Mutations in a minibinder against MOB kinase activator-like 1A

Target, MOB kinase activator-like 1A: MSLFGLGRNQKTFRPKKSAPSGSKGAQLRKHIDATLGSGNLREAVRLPPGEDANEWLAVNTVDFFNQVNLLYGTLTEFCTPDNCPTMTAGPKYEYRWADGVQIKKPIEVSAPKYVEYLMDWIETQLDDETLFPQRLGAPFPQNFKDVVKTIFKRLFRVYAHIYHSHFQKIVSLKEEAHLNTCFKHFILFTHEFGLIDKKELAPLQELIESIISPY

Starting 66-residue binder: PLSDREQLYYILMNFFGGNPTPEEYERIERMLDRWDEEYGNDDSSSSSKLEPLGDDDDNADVYVRQ

Computed backbone of the complex, before any changes:
Amino acid sequence: MSLFGLGRNQKTFRPKKSAPSGSKGAQLRKHIDATLGSGNLREAVRLPPGEDANEWLAVNTVDFFNQVNLLYGTLTEFCTPDNCPTMTAGPKYEYRWADGVQIKKPIEVSAPKYVEYLMDWIETQLDDETLFPQRLGAPFPQNFKDVVKTIFKRLFRVYAHIYHSHFQKIVSLKEEAHLNTCFKHFILFTHEFGLIDKKELAPLQELIESIISPY
Amino acid sequence: PLSDREQLYYILMNFFGGNPTPEEYERIERMLDRWDEEYGNDDSSSSSKLEPLGDDDDNADVYVRQ
Repeated sequence: MSLFGLGRNQKTFRPKKSAPSGSKGAQLRKHIDATLGSGNLREAVRLPPGEDANEWLAVNTVDFFNQVNLLYGTLTEFCTPDNCPTMTAGPKYEYRWADGVQIKKPIEVSAPKYVEYLMDWIETQLDDETLFPQRLGAPFPQNFKDVVKTIFKRLFRVYAHIYHSHFQKIVSLKEEAHLNTCFKHFILFTHEFGLIDKKELAPLQELIESIISPY
Repeated sequence: PLSDREQLYYILMNFFGGNPTPEEYERIERMLDRWDEEYGNDDSSSSSKLEPLGDDDDNADVYVRQ
């Protein structure tokens, strides 16, 4: 048993399954893989010519969910209710959990519980055929962009928590290059499609400006 | 152990490939200075209160300490 592998294979640390072979999602994933291999993240996020914007949003939503899930999975031993009794992004920002169904009024929870609720909630969204249809020709809902925006702003909160509360651990694990690359990709994508309101981005405004600004 | 500023500096250096240009060094310094102002000015333990972010005070899921 490798000490590297155990912390990453927790039950909440499970990537969402890929789209079926031959589907539009699988075709778009091949495009993502090819453009990321080139190292040009700005090109990798752009809607490929002739492709449907909702299909592009859908396949990328799965990828960014998987990236955040895997990144946070390296921290599950260190992000505990004892050292993270609330979900925060630095000294100014606190996040409270609600899903609008079982938990309608936001509740204060520990960071690990927040991330657990969030990842479970996102998986439920991605598995809902009425929100993320797998069948060819099935329409996306009229409010699909709003569904995607809610997912992305909540994923951002995980990045904000990691950067503010766990970057000492990230550096000690030698994961800073991976974290930075994932976050750059995430920010470039969400900026390209206007997925996160500026007020939500405030906790990492400085890092975000370094990514988006030409220099 | 590294201070918070030193750790953020290391992360930002990594963003620029570990060998920033003079302009990128200046940007890093400005970002760190803004970070220090944000954390350094937040030490008033008796006066800081969490306020809901946005228009929906009863249903806010983000709170900001002023």

The site spanned a helical face of the target, including F167, N180, E206 and L207, and a neighboring strand, Y93 to Y95. The binder laid two helices against that face and paired its C-terminal strand with the target's. All structures and binding outcomes here were computed, not measured. Each design was compared with the parent sequence, the best one up to that point.

(1) L12G with D61N was predicted to impair binding. No reliable bound structure emerged. The binder's loop residue D61 had formed salt bridges with target R154 and R157, which a neutral amide cannot make. L12 had only grazed target L207, but glycine may have destabilized the first helix.

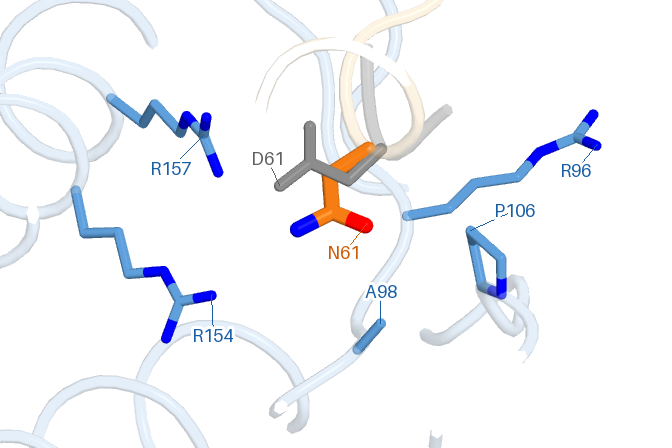
D61N near target R96, R154 and R157, with the old side chain gray, the new one orange and target residues blue. Only one of the repeated predictions is pictured each time, with dashes for its possible hydrogen bonds; the text goes by what most predictions agree on, which may be fewer bonds.

(2) The combination of L8T, E38Q and R65Q was predicted to diminish binding, and its placement was uncertain. Binder E38 and R65 had both rested against target K92, while L8 had brushed F167. Losing an acid beside that lysine may have mattered, as may threonine's poor fit to a helix.

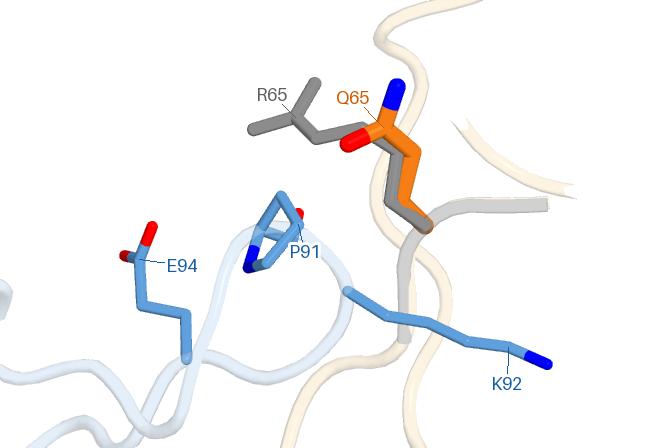
R65Q beside target P91, K92 and E94.

(3) P1Q and D43A together were predicted to improve binding, and this design became the parent sequence. Neither loop position touched the target consistently, before or after. Elsewhere, binder R27 gained a salt bridge with target E209, F16 met S210, and M31 moved from S210 to L207. The contacts did not explain how the mutations helped.

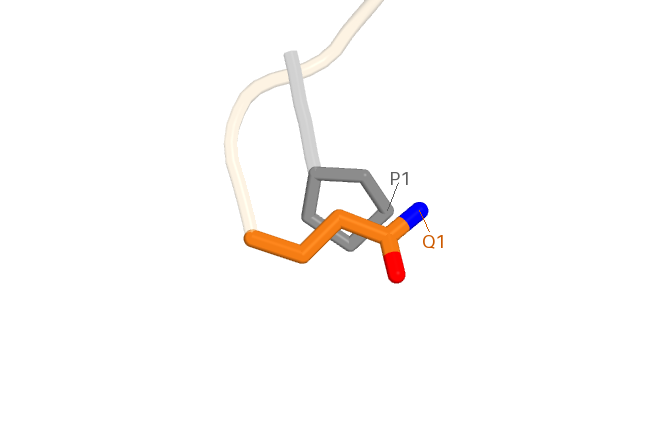
P1Q, with no target residue near enough to show.

(4) L12K, F15N and D58Y were predicted to impair binding severely. The complex could not be modelled with confidence. Binder F15, on the first helix, had lain against target N180, K184, L207 and I211, and a small polar asparagine would probably cover that patch poorly. K12 also put a charge near target L207, whereas D58 had only skimmed K105 and P106.

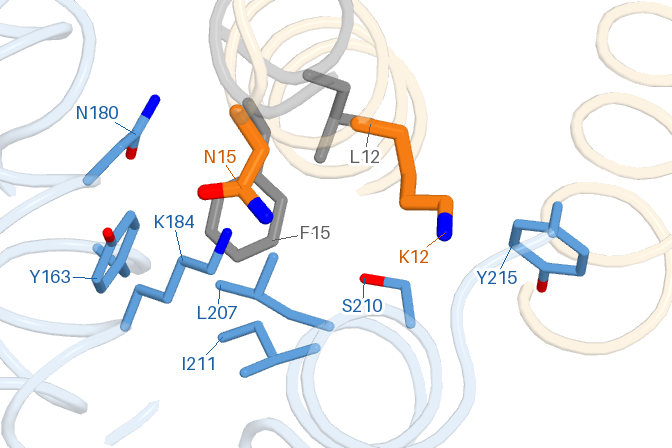
F15N and L12K near target N180, K184, L207 and I211.

(5) A design carrying Y10F, W35H and L50Q was predicted to diminish binding greatly. The binder shifted on the target. Without its hydroxyl, F10 lost the hydrogen bond to target E176 and lay against F167, Q168 and V171. H35 traded packing on target H164 for a hydrogen bond to E206, and Q50 hydrogen-bonded to E94 and R96. These new polar contacts apparently did not make up for what was lost.

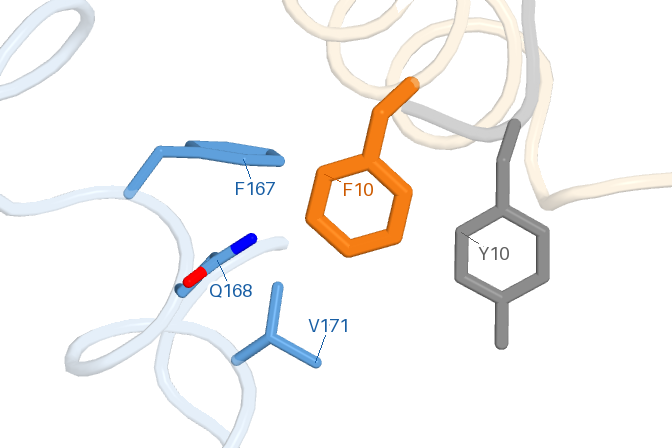
Y10F near target F167, Q168 and V171, with the old binder laid onto the new pose.

(6) With L8A and M31D, the design was predicted to impair binding substantially. Its position on the target was unresolved. Alanine shortened a side chain that had touched target F167. In the second helix, M31 had packed against target E206 and L207, so aspartate plausibly both removed nonpolar contact and repelled the glutamate.

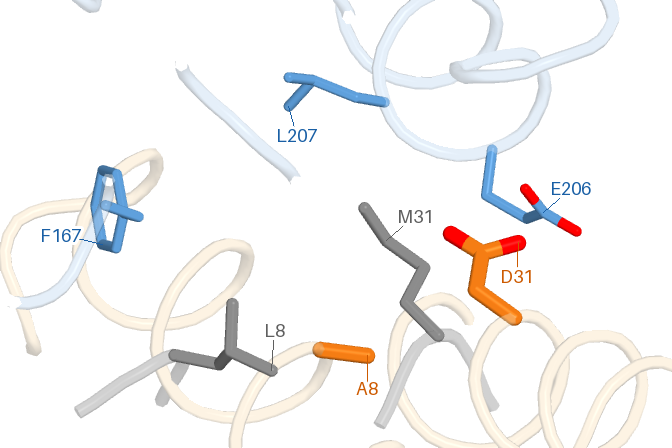
M31D and L8A near target F167, E206 and L207.

(7) Y10L, F15V and E23R were jointly predicted to diminish binding sharply. L10 touched target F167 in place of V171 and E176, and V15 kept only L207 from the phenylalanine's patch. R23 settled against target Y215, but binder R27 lost its salt bridge to E209. Replacing both aromatic rings with smaller side chains probably left the first helix covering too little surface.

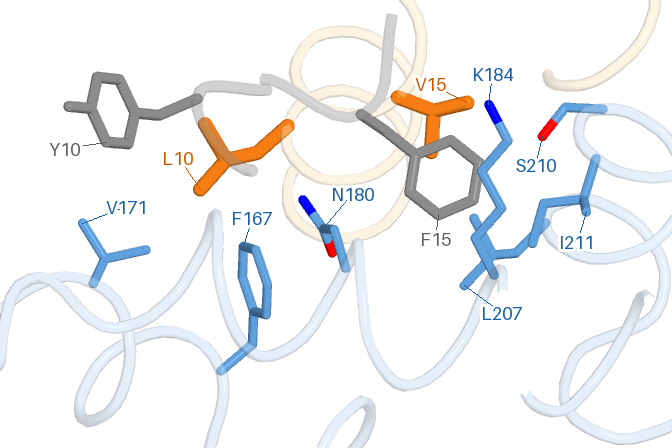
F15V and Y10L near target F167, V171, N180 and L207.

(8) Pairing F15Y with V62I was predicted to impair binding severely. Although both mutations were conservative, no dependable binding mode was found. Tyrosine added a hydroxyl that the patch around target L207 and I211 may not accommodate. Isoleucine added bulk to the binder's strand where V62 had met target Y95. Either could have been responsible.

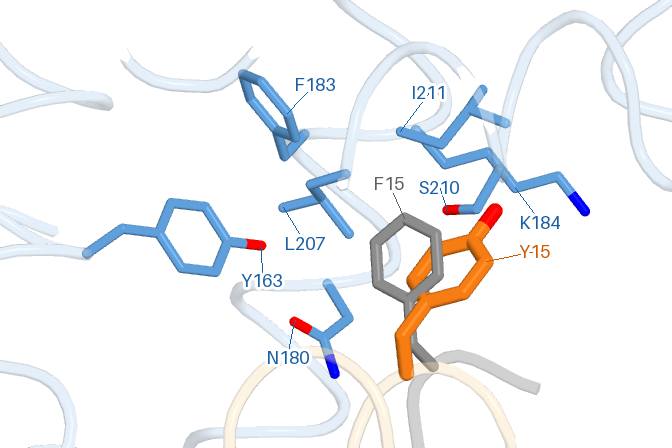
F15Y near target N180, K184, L207 and I211.

(9) F15I plus Y63E was predicted to diminish binding greatly, with no trustworthy model of the complex. Isoleucine kept position 15 nonpolar but lacked the ring's breadth. Binder Y63 had paired its backbone with target E94 and leaned on R96. Glutamate removed that aromatic surface and may have weakened the strand.

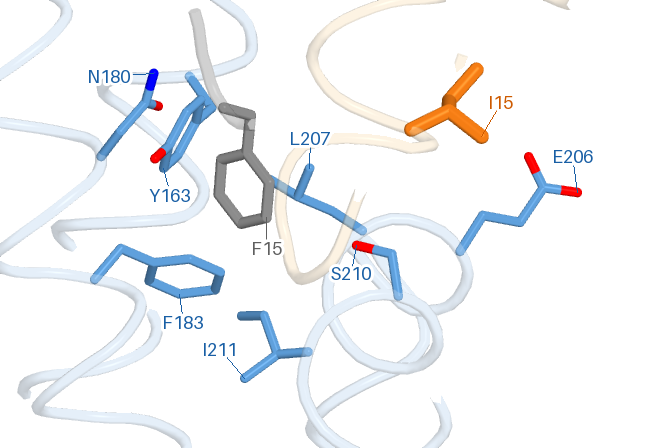
F15I near target N180, L207 and I211, with the variant laid onto the earlier design's pose.

(10) The mutations Y39M and D61A were predicted to impair binding. M39 still touched target P91 but lost the tyrosine's hydrogen bonds to H164. A61 kept the backbone bond to target R96 and the contact with P106, but gave up the salt bridge to R157. Relief from the like charge of target E200 and new contacts by binder N59 apparently did not compensate.

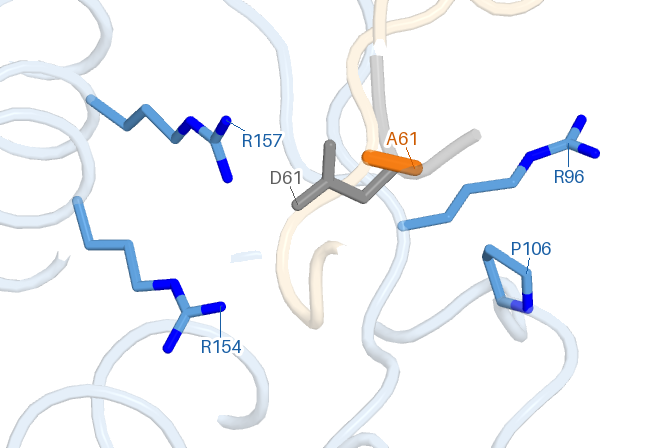
D61A near target R96, P106, R154 and R157.

(11) Q7N combined with E38R was predicted to boost binding, and both were carried forward. E38 had simply touched target P91. R38 formed a salt bridge with target E206, hydrogen-bonded to the backbone of A202, packed against Q205 and bonded to K92 through its own backbone. N7 exchanged packing on target F167 and Q168 for hydrogen bonds to the Y163 and H164 backbone, while binder L8 moved from F167 to E206. A long cation seemed well suited to this acidic spot, although N7 may have shared the credit.

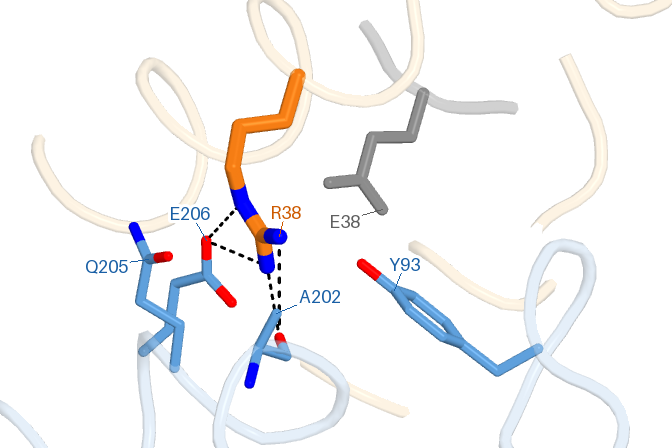
E38R near target A202, Q205 and E206, with the old binder laid onto the new pose.

(12) Together, I11G, R27Q and D61I were predicted to impair binding heavily. The model gave no credible placement. Glycine removed the side chain that had sat against target Y163, F167 and L207. Glutamine shortened R27, which had hydrogen-bonded to the backbone of target E209, S213 and P214, and isoleucine removed the acid facing R154 and R157. Any of these losses could have contributed.

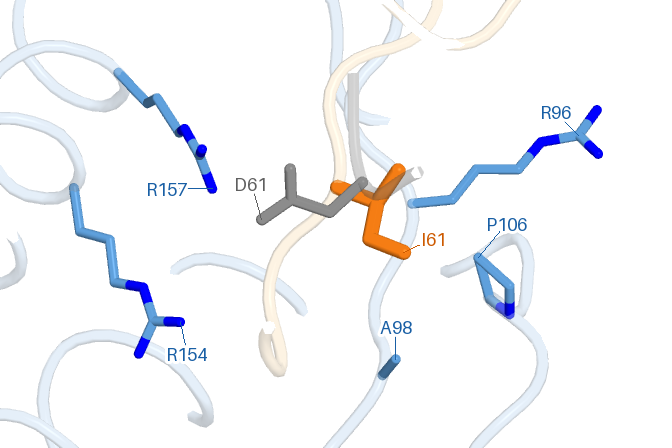
D61I near target R96, R154 and R157.

(13) M31L, R34K and S44D were predicted to improve binding, giving a new parent sequence. L31 kept the methionine's contacts with target E206, E209 and S210. K34 retained the salt bridge to E209 and also packed against it, and binder R27 picked up target S210. Loop position 44 remained without steady contact. The second helix may have fitted more snugly, but the contacts changed too little to establish a cause.

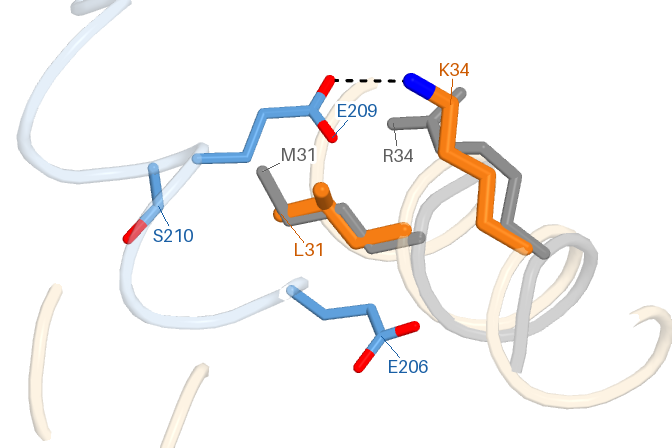
M31L and R34K beside target E206, E209 and S210.

(14) The set N14L, R38E and N59D was predicted to diminish binding sharply. L14 kept target E176 but lost F167 and the hydrogen bond to N180. E38 gave up the arginine's salt bridge and hydrogen bonds, only grazing target K92 and E206, and D59 lost a faint contact with K105 and P106. The result was consistent with a preference for positive charge at position 38, though the N180 bond may also have counted.

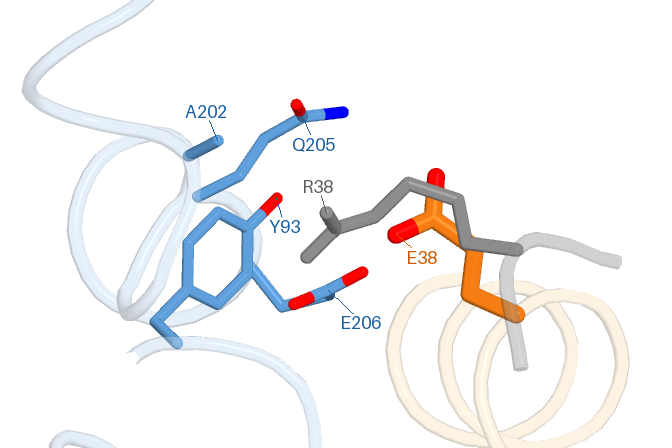
R38E near target A202, Q205 and E206.

(15) Introducing L12V and L31Q was predicted to impair binding greatly. V12 only brushed target L207 and S210, where leucine had packed against L207. Q31 kept target E206 but lost E209 and S210, and neighboring binder residues R27 and K34 also lost contacts with E209. Both positions appeared to need a sizeable nonpolar side chain, though their effects were not separated.

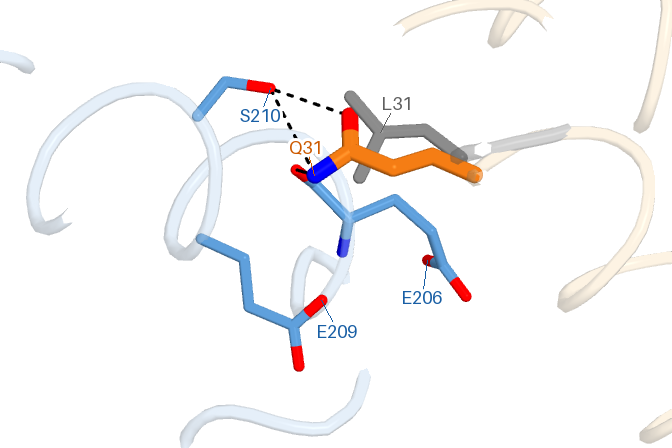
L31Q beside target E206, E209 and S210.

(16) L12I, F15L and Y39H were predicted to diminish binding. I12 still met target L207, whereas L15 lost it, touching N180, K184 and I211. H39 kept target K92 but not P91, and binder Y10 lost F167 and V171. Staying nonpolar at positions 12 and 15 may not have been enough without the original shapes.

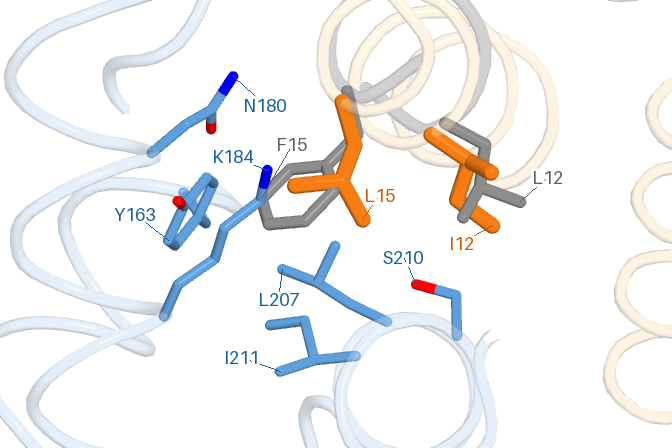
F15L and L12I near target N180, K184, L207 and I211.

(17) L2I with R38K was predicted to impair binding. I2 touched target Q168 as leucine had. K38 preserved the salt bridge to target E206 and the bonds to K92 and A202, but no longer packed against Q205, and binder Y10 lost F167 and V171. Arginine's longer, flat-ended side chain may therefore have offered more than charge.

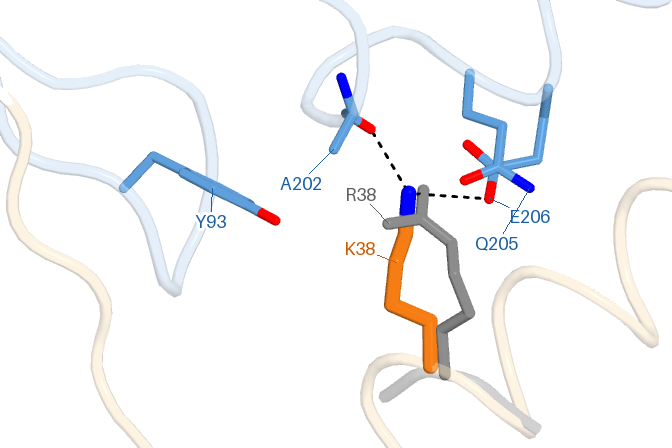
R38K near target A202, Q205 and E206.

(18) S46P and E51K were predicted to leave binding essentially unchanged, and the parent sequence was retained. Neither the binder's loop position 46 nor its strand position 51 contacted the target steadily in either design, which probably explained why a proline and a charge reversal were tolerated.

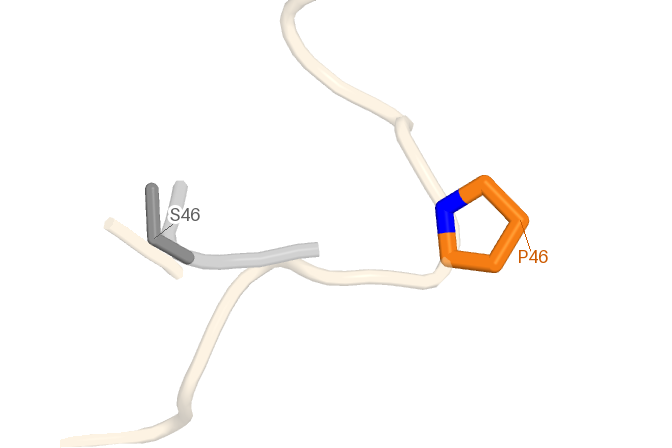
S46P, with the old binder laid onto the new pose and no target residue close enough to draw.

The best design overall was design 13, which carried P1Q, Q7N, M31L, R34K, E38R, D43A and S44D. Its interface was modelled with confidence, and the mutations were predicted to boost binding greatly over the start.

Final binder: QLSDRENLYYILMNFFGGNPTPEEYERIERLLDKWDERYGNDADSSSSKLEPLGDDDDNADVYVRQ

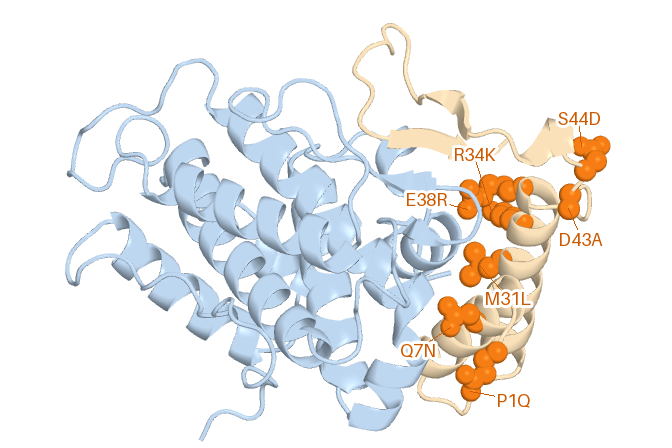
The final complex, with the target pale blue, the binder pale orange and side chains that differ from the start as orange spheres.

Because mutations always came in groups, preferences at single positions remained inferences. On the binder's first helix, the predictions favored phenylalanine at 15 against target L207 and I211, with nonpolar I11 and L12 nearby and aromatic Y10 over F167 and V171. They also favored small amides at 7 and 14, hydrogen-bonding to the target's Y163 backbone and to N180.

On the second helix, they favored leucine at 31 amid basic side chains: R27 toward the target's C-terminal backbone, K34 at E209 and R38 at E206. Tyrosine was preferred at 39, against target P91 and K92. Further along, they favored aspartate at 61 facing target R154 and R157, followed by an intact strand from 62 to 65 along target K92 to R96.

The changes to avoid, by these predictions, were replacing F15 even conservatively, putting glycine in the first helix, making position 31 polar, placing an acid at 38 and removing the charge at 61.